A tryptophan, with its broad indole ring, sat on a loop at the site we will look at today, among methionines, tyrosines and scattered charges. It belonged to our target, a bacterial NADP-dependent oxidoreductase domain-containing protein.

Target sequence: MRAVLFKNGRRVCPIGQGTYLMGRRRSEEVRALRRGVELGMEVIDTAEMYGTEDLVGEAVRGCRERAFLVSKVLPENADYAGTKRACEGSLRRLGTDYIDLYLLHWKGSFPISETVRAMAELKREERSMWRKISAALMWS

Starting nanobody: QVQLVESGGGLVQAEGSLRLSCLVSGDIPELIYVGWYRQAPGKQREFVARIEGVNKIKYADSVRGRFTISKDNSKKTLYLQMGSLQPEDTAVYYCRLLYFGEYWGQGTQVTVSS

Predicted starting complex, target first:
């Protein structure tokens, strides 16, 4: 399957960099992520669950516009108010005012409609405020 | 299938120590979002401690400095070392794992006598 990602009218390579299990060798891992962006692997996949958002934030400091950041809300946080708070937390840990793609990590016990409503609002805020928040529709 | 089994609970005097274990069985490659919750009689279940990713650790304020969470991924076991125990720590302690779903153990009773 060919996934097509766009940012600022430019196609972004869908083959990216995972951060699952990062954190043991932070300096090396930060350098590897940054090097990957330089080599055209601009997608960086993180999540509040992985504990790597701060590491990713360090890696993209100074080149945030080149990176395509993916993060994810945990299902336990994914009611309406929880999704908004979780997104704000992810933005703080990443050190940025937007996320390129924001997902529900998997379906939990909250109605998906609450999560979708929150994500739609987060996406609208990005469109009405410069560099506020980018959000995408939830995946399950 | 994934199952969590807690052990190590019991009766202990105030200021004592206990070590809880949670054995995770099933096809789980890594314990990256695992933690402990507790529920005292007549109260809601509350967060105690959690490991996020490889080395991010969070504690409830009520246990910080007294409890230590750790894991041994090769044994798929989560631990809670509880020190300076007080009667208000009396509760059923539950192990919790997130891995494309939410899994809970059956709980182990901790009773702290004055």
């Amino acid at each position: 399957m060919r996934a097509v990602l766009f940012k600022n009218g430019r196609r972004v390579c869908p083959i990216g960099q995972g951060t699952y299990l990062m954190g043991r060798r932070r300096s090396e891992e930060v350098r590897a992520l940054r090097r990957g962006v330089e080599l055209g692997m601009e997608v960086i996949d993180t999540a509040e669950m992985y504990g790597t958002e701060d590491l990713v934030g360090e890696a993209v400091r100074g080149c945030r516009e080149r990176a395509f950041l993916v993060s994810k809300v945990l299902p336990e946080n994914a009611d309406y108010a929880g999704t908004k708070r979780a997104c704000e937390g992810s933005l703080r840990r990443l050190g940025t005012d937007y996320i390129d793609l924001y997902l529900l990590h998997w379906k939990g016990s909250f109605p998906i409609s609450e999560t979708v409503r929150a994500m739609a609002e987060l996406k609208r805020e990005e469109r009405s405020m410069w560099r506020k928040i980018s959000a995408a529709l939830m995946w399950s | 299938q994934v199952q969590l089994v807690e052990s190590g609970g019991g009766l202990v005097q105030a200021e004592g120590s206990l070590r809880l274990s949670c054995l995770v069985s099933g096809d789980i490659p890594e314990l990256i979002y695992v933690g402990w919750y507790r529920q005292a009689p007549g109260k809601q279940r509350e967060f105690v401690a959690r490991i996020e990713g490889v080395n991010k650790i969070k504690y409830a304020d009520s246990v910080r400095g007294r409890f230590t969470i750790s894991k041994d991924n090769s044994k798929k076991t989560l631990y809670l070392q509880m020190g300076s125990l007080q009667p208000e720590d009396t509760a059923v302690y539950y192990c919790r794992l997130l891995y494309f779903g939410e899994y809970w153990g059956q709980g182990t009773q901790v009773t702290v006598s004055s």

Every structure and binding effect here was computed, and none was measured. Numbering runs sequentially along each chain, without an antibody scheme. Swaps were always in the binder, and each variant was compared with its parent, the best design up to then.

We began with Arg96Asp and Leu98Gly in CDR3. Arg96 had formed a salt bridge with target Glu76, and Leu98 had rested against target Leu74 and Trp106. The prediction marked this variant as strongly affinity-lowering. No reliable pose emerged, but facing an acid with an acid while deleting a hydrophobic side chain offered two plausible causes.

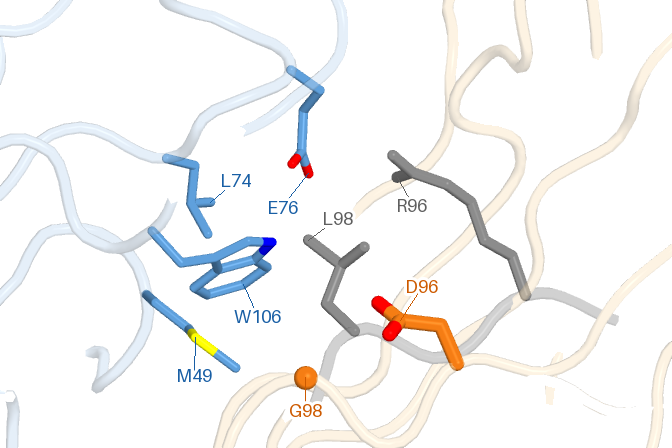
Leu98Gly and Arg96Asp near target Leu74, Glu76 and Trp106, with old side chains gray, new ones orange and target residues blue. Throughout, dashed lines are the polar contacts of just the one model drawn; a bond that most other predictions lack is treated as absent in the text.

Leu98Ala shortened the same leucine, alongside Gly101Phe, where the glycine had grazed target Trp106. This variant was predicted to bind far worse. Its placement was uncertain too; lost packing or crowding by the new ring could have been responsible.

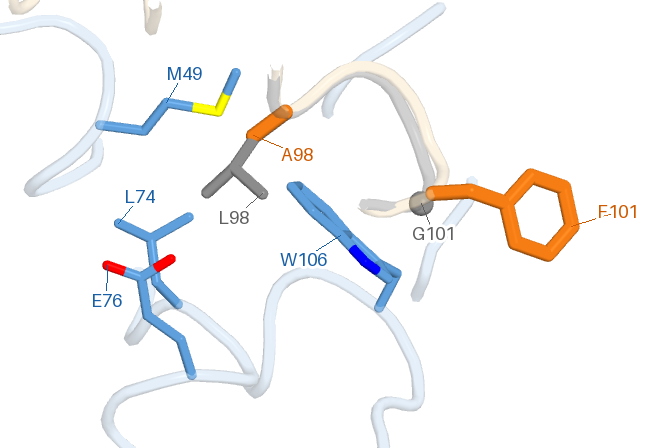
Leu98Ala and Gly101Phe near target Leu74 and Trp106.

In CDR2, Glu52 had lightly touched target Met49, Tyr50 and Gly51, while Lys58 had no lasting contact. Glu52Ile with Lys58Glu helped predicted binding, and this variant became the parent. Ile52 packed against target Met49, Glu58 stayed clear, and binder Phe100 gained contact with target Trp139. Isoleucine probably suited the methionine better than a carboxylate had, though neither swap was tested alone.

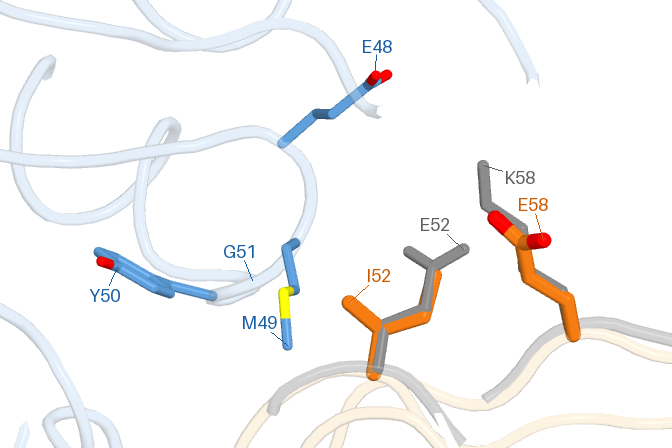
Glu52Ile and Lys58Glu, with target Glu48, Met49, Tyr50 and Gly51.

Next came Val54Leu and Leu98Ile. Val54 had leaned on target Gly23 and Arg24, and Leu98 on target Met49, Leu74 and Trp106. The computed outcome was a decline. Leu54 kept its partners, but Ile98 lost target Leu74 and binder Phe100 left target Trp139, although binder Arg50 gained a salt bridge to target Glu76. Side-chain shape seemed to matter beyond hydrophobicity.

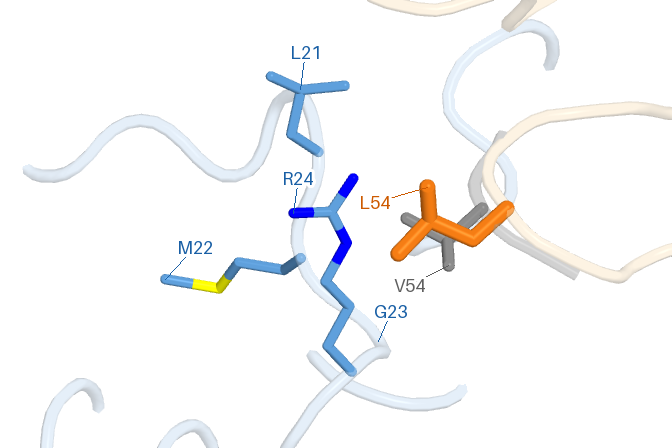
Val54Leu beside target Leu21, Gly23 and Arg24.

Glu30Gly removed a CDR1 side chain that had packed on target Leu21, and Asn55Val replaced one that had brushed target Gly23. For modelled binding, the pair was detrimental. Gly30 only skimmed target Tyr20, and Val55 found no steady partner. Binder Pro29 settled against target Tyr20, apparently too little to make up for uncovering the leucine.

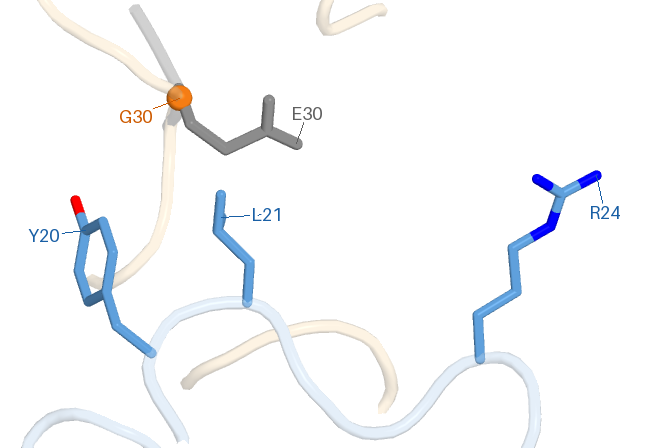
Glu30Gly near target Tyr20, Leu21 and Arg24.

Ile28Val and Ile32Val trimmed CDR1, where Ile28 had no regular partner and Ile32 had lain against target Tyr20 and Leu21. The variant was predicted to preserve affinity, and the parent stayed. Val28 remained out of contact, while Val32 kept only the tyrosine, suggesting that its reach to the leucine was dispensable.

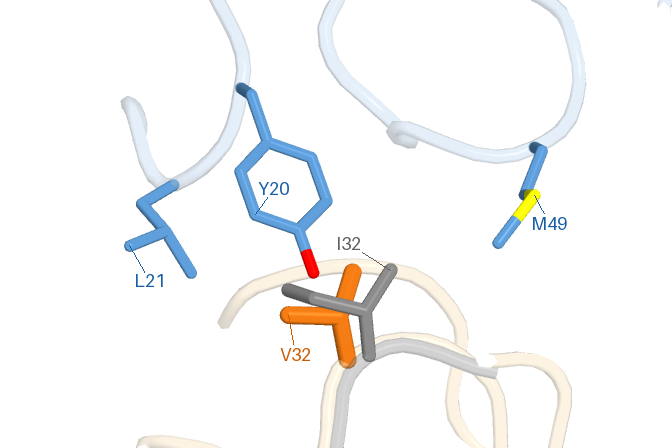
Ile32Val beside target Tyr20, Leu21 and Met49.

Glu30Met and Gly101Gln replaced the glutamate on target Leu21 and the glycine near target Trp106. This variant was expected to bind worse. Met30 still packed on the leucine, and Gln101 had no stable contact. Those small differences did not explain the decline.

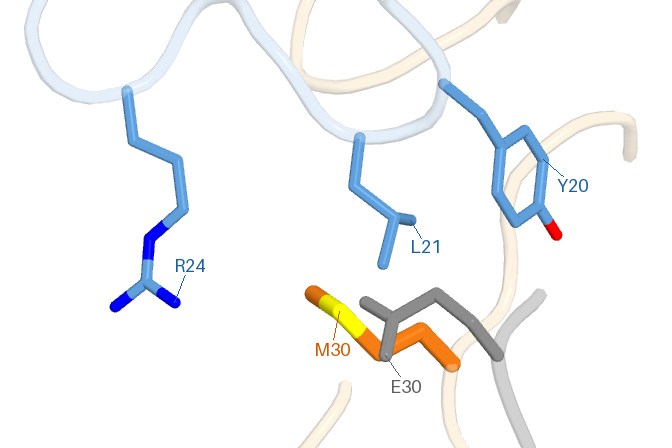
Glu30Met near target Tyr20, Leu21 and Arg24.

Glu30Tyr, again at the target Leu21 contact, came with Ile52Glu, which undid the swap against target Met49. Together they hurt predicted binding badly. Tyr30 held the leucine, though binder Ile32 lost it, and Glu52 merely grazed target Glu48 through Gly51. Trading hydrophobic packing for a charge near another acid was the likely cost, despite new contacts from binder Asn55 and Phe100.

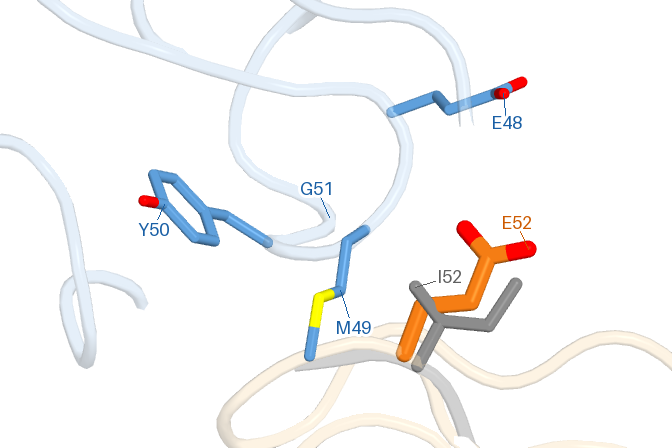
Ile52Glu beside target Glu48, Met49, Tyr50 and Gly51.

We then saw Tyr33Ser and Gly53Trp. Tyr33 had bridged target Met49 and Leu74, while Gly53 had just touched target Met49 and Tyr50. The computed result was a steep decline, with no dependable pose. Serine may have left a hollow, or tryptophan may have found no room.

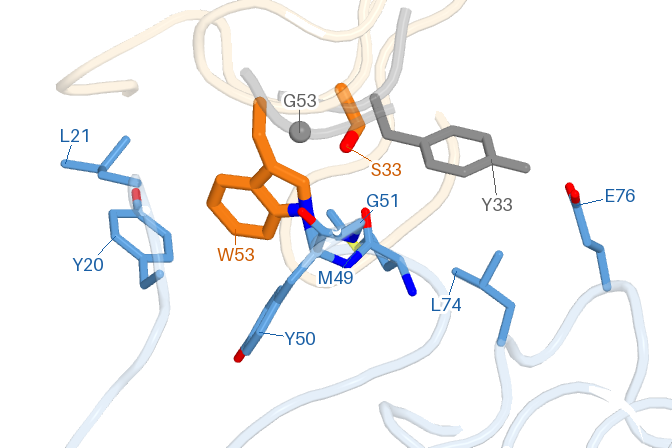
Gly53Trp and Tyr33Ser near target Met49, Tyr50 and Leu74.

Arg96Asp returned with Gly101Tyr, changing the salt-bridge partner of target Glu76 and the glycine beside target Trp106. For predicted binding, this was highly detrimental. The complex could not be placed with confidence. Charge repulsion was again a suspect, as was added bulk at binder position 101.

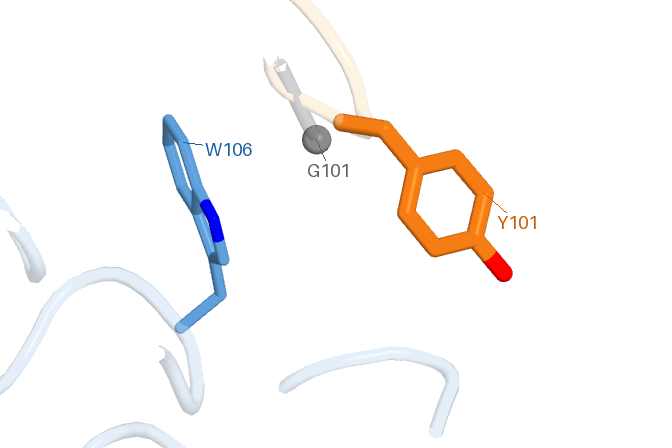
Gly101Tyr near target Trp106, with the variant laid onto the earlier design's pose.

Glu30Tyr was then paired with Phe100Pro. The glutamate had rested on target Leu21, and the phenylalanine on target Met138 and Trp139. This variant was predicted to enhance affinity and became the parent. Tyr30 packed on the leucine, binder Ile32 let go of it, and Pro100 had no steady contact. The contacts did not account for the gain; perhaps proline stiffened CDR3, or the tyrosine covered the leucine better. The earlier drop with Tyr30 now pointed more toward Ile52Glu.

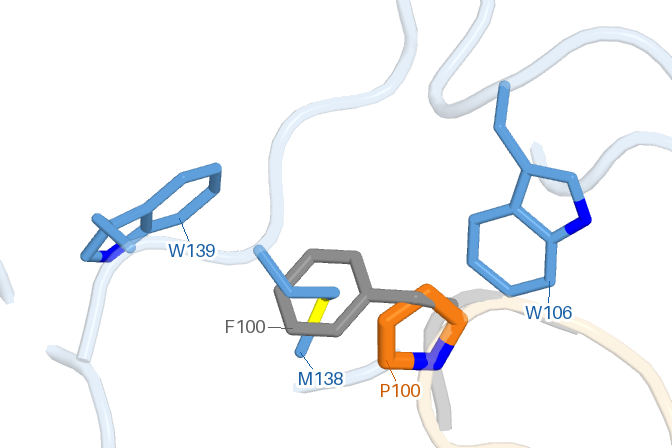
Phe100Pro near target Trp106, Met138 and Trp139.

Ile52Met and Val54Leu lengthened two CDR2 residues, which had packed on target Met49 and on target Leu21 and Arg24, respectively. The variant was modelled as binding far worse. It gave no trustworthy pose, but with Leu54 now in two losing variants, this loop seemed to prefer compact, branched side chains.

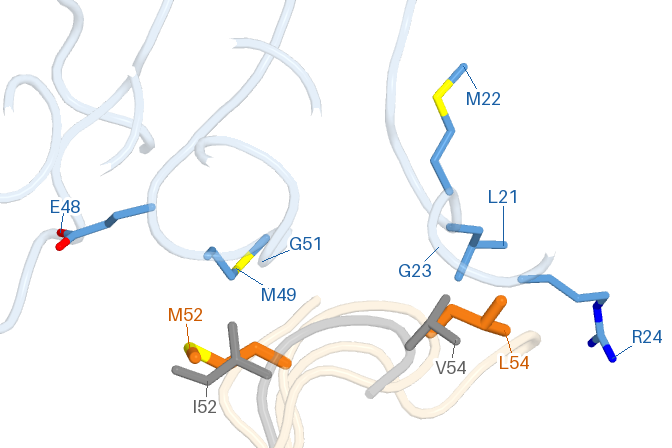
Val54Leu and Ile52Met near target Leu21, Arg24 and Met49.

Leu98Arg replaced the leucine on target Leu74 and Trp106, and Pro100Ile replaced a proline with no consistent partner. The pair sharply hurt computed binding. Arg98 turned to target Glu76 and formed a salt bridge, while Ile100 barely reached target Met138. The added ion pair apparently could not repay the lost packing, the lost proline, or both.

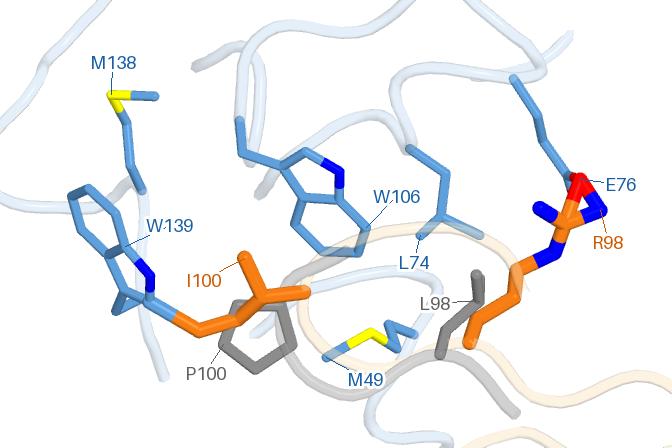
Leu98Arg and Pro100Ile near target Leu74, Glu76, Trp106 and Met138.

Gly53Asn and Arg96His changed the glycine skimming target Met49 and Tyr50 and the arginine paired with target Glu76. The predicted outcome was a large decline. Asn53 packed on target Tyr50 and hydrogen-bonded to the backbone there and at target Met22. However, His96 hardly reached the glutamate, and binder Ile52 and Val54 lost target Met49 and Leu21, respectively. The new bonds probably came at the price of a shifted CDR2 and the broken salt bridge.

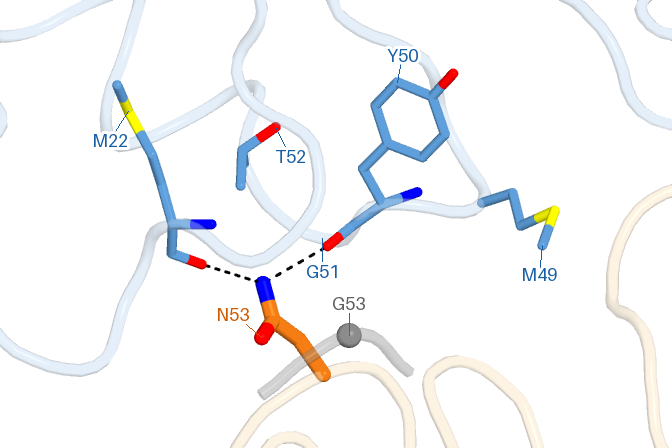
Gly53Asn beside target Met22, Met49 and Tyr50.

Arg96Leu and Gly101Leu put leucines where the arginine had met target Glu76 and the glycine had approached target Trp106. For modelled binding, this was severely detrimental. Neither leucine found a lasting partner, although binder Pro100 reached the tryptophan. Losing the salt bridge seemed costly even without introducing repulsion.

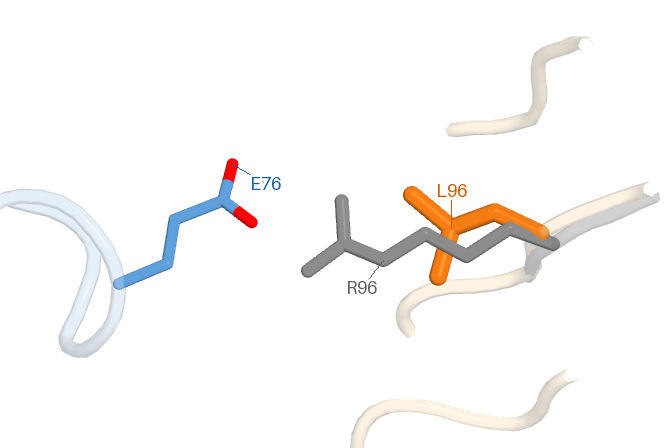
Arg96Leu opposite target Glu76.

Pro29Asp altered a CDR1 residue with no steady contact, and Tyr99Arg a CDR3 residue that had brushed target Tyr20 and Met49. The prediction classed this variant as affinity-enhancing, making it the parent. Asp29 hydrogen-bonded to target Tyr20, while Arg99 only grazed target Met49 and Trp106. A carboxylate is a good acceptor for a tyrosine hydroxyl, so that bond may have helped, though the swaps were not separated.

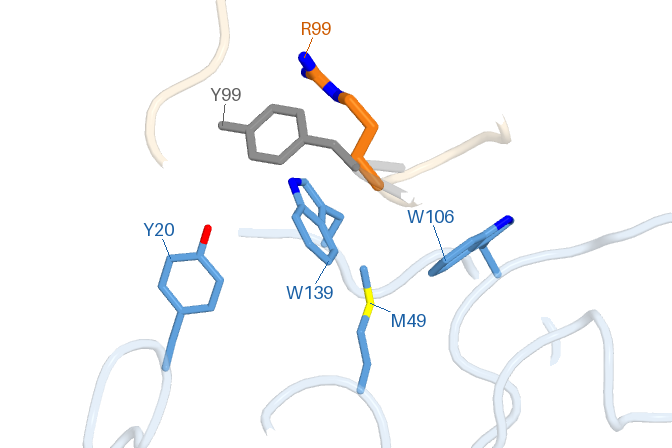
Tyr99Arg near target Tyr20, Met49 and Trp106.

Arg50Leu and Leu98Phe replaced an arginine lightly touching target Glu76 and the leucine on target Leu74 and Trp106. This variant was predicted to bind worse. Leu50 made no steady contact, and Phe98 lay against the glutamate instead of the hydrophobic pair. Binder Asp29 lost its hydrogen bond and Ile52 its packing, suggesting that the whole interface had shifted.

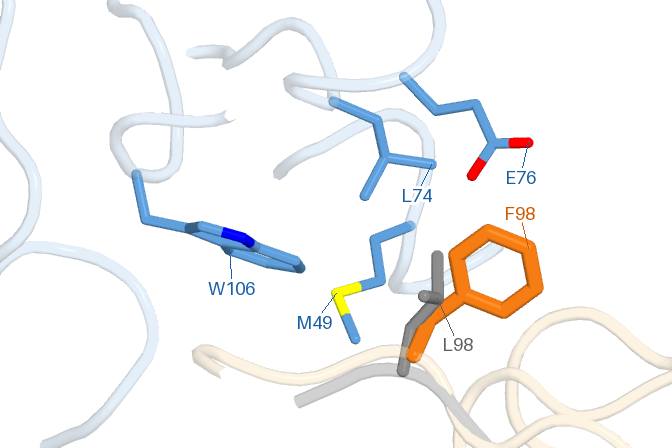
Leu98Phe near target Leu74, Glu76 and Trp106.

The best design overall therefore carried Pro29Asp, Glu30Tyr, Glu52Ile, Lys58Glu, Tyr99Arg and Phe100Pro. It was predicted to bind far better than the start, with a confidently modelled interface in which Pro100 now rested on target Trp139.

Final nanobody: QVQLVESGGGLVQAEGSLRLSCLVSGDIDYLIYVGWYRQAPGKQREFVARIIGVNKIEYADSVRGRFTISKDNSKKTLYLQMGSLQPEDTAVYYCRLLRPGEYWGQGTQVTVSS

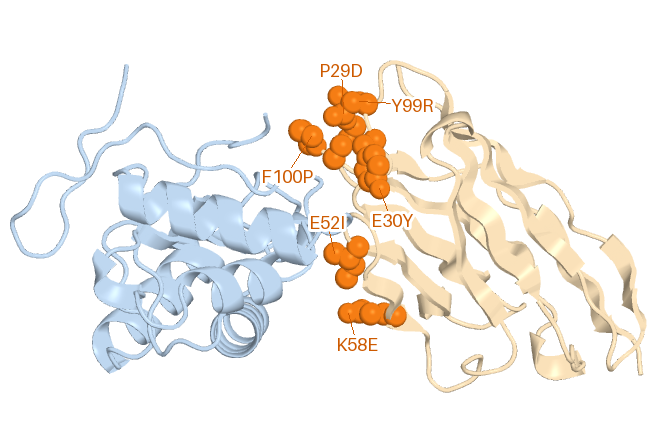
The final complex, with the target pale blue, the binder pale orange and side chains that differ from the start as orange spheres.

So what did this target want? The predictions favored an arginine at binder position 96 for target Glu76 and a leucine at 98 for target Leu74 and Trp106. Every variant that replaced either fared worse, though always with a second swap present. Around target Met49, they favored binder Tyr33 and a compact hydrophobe, Ile52. At target Tyr20 and Leu21, the preferred binder offered a hydrogen-bond acceptor at 29, a tyrosine at 30, isoleucine or valine at 32, and valine at 54. It also had proline at 100 and kept Lys56, never varied, which paired with target Asp54 and the backbone of target Gly51.

The predictions argued against acids at binder positions 52 and 96, longer side chains at 52 and 54, and filling in the glycines at 53 and 101. New polar contacts were no bargain when they came with the loss of established packing.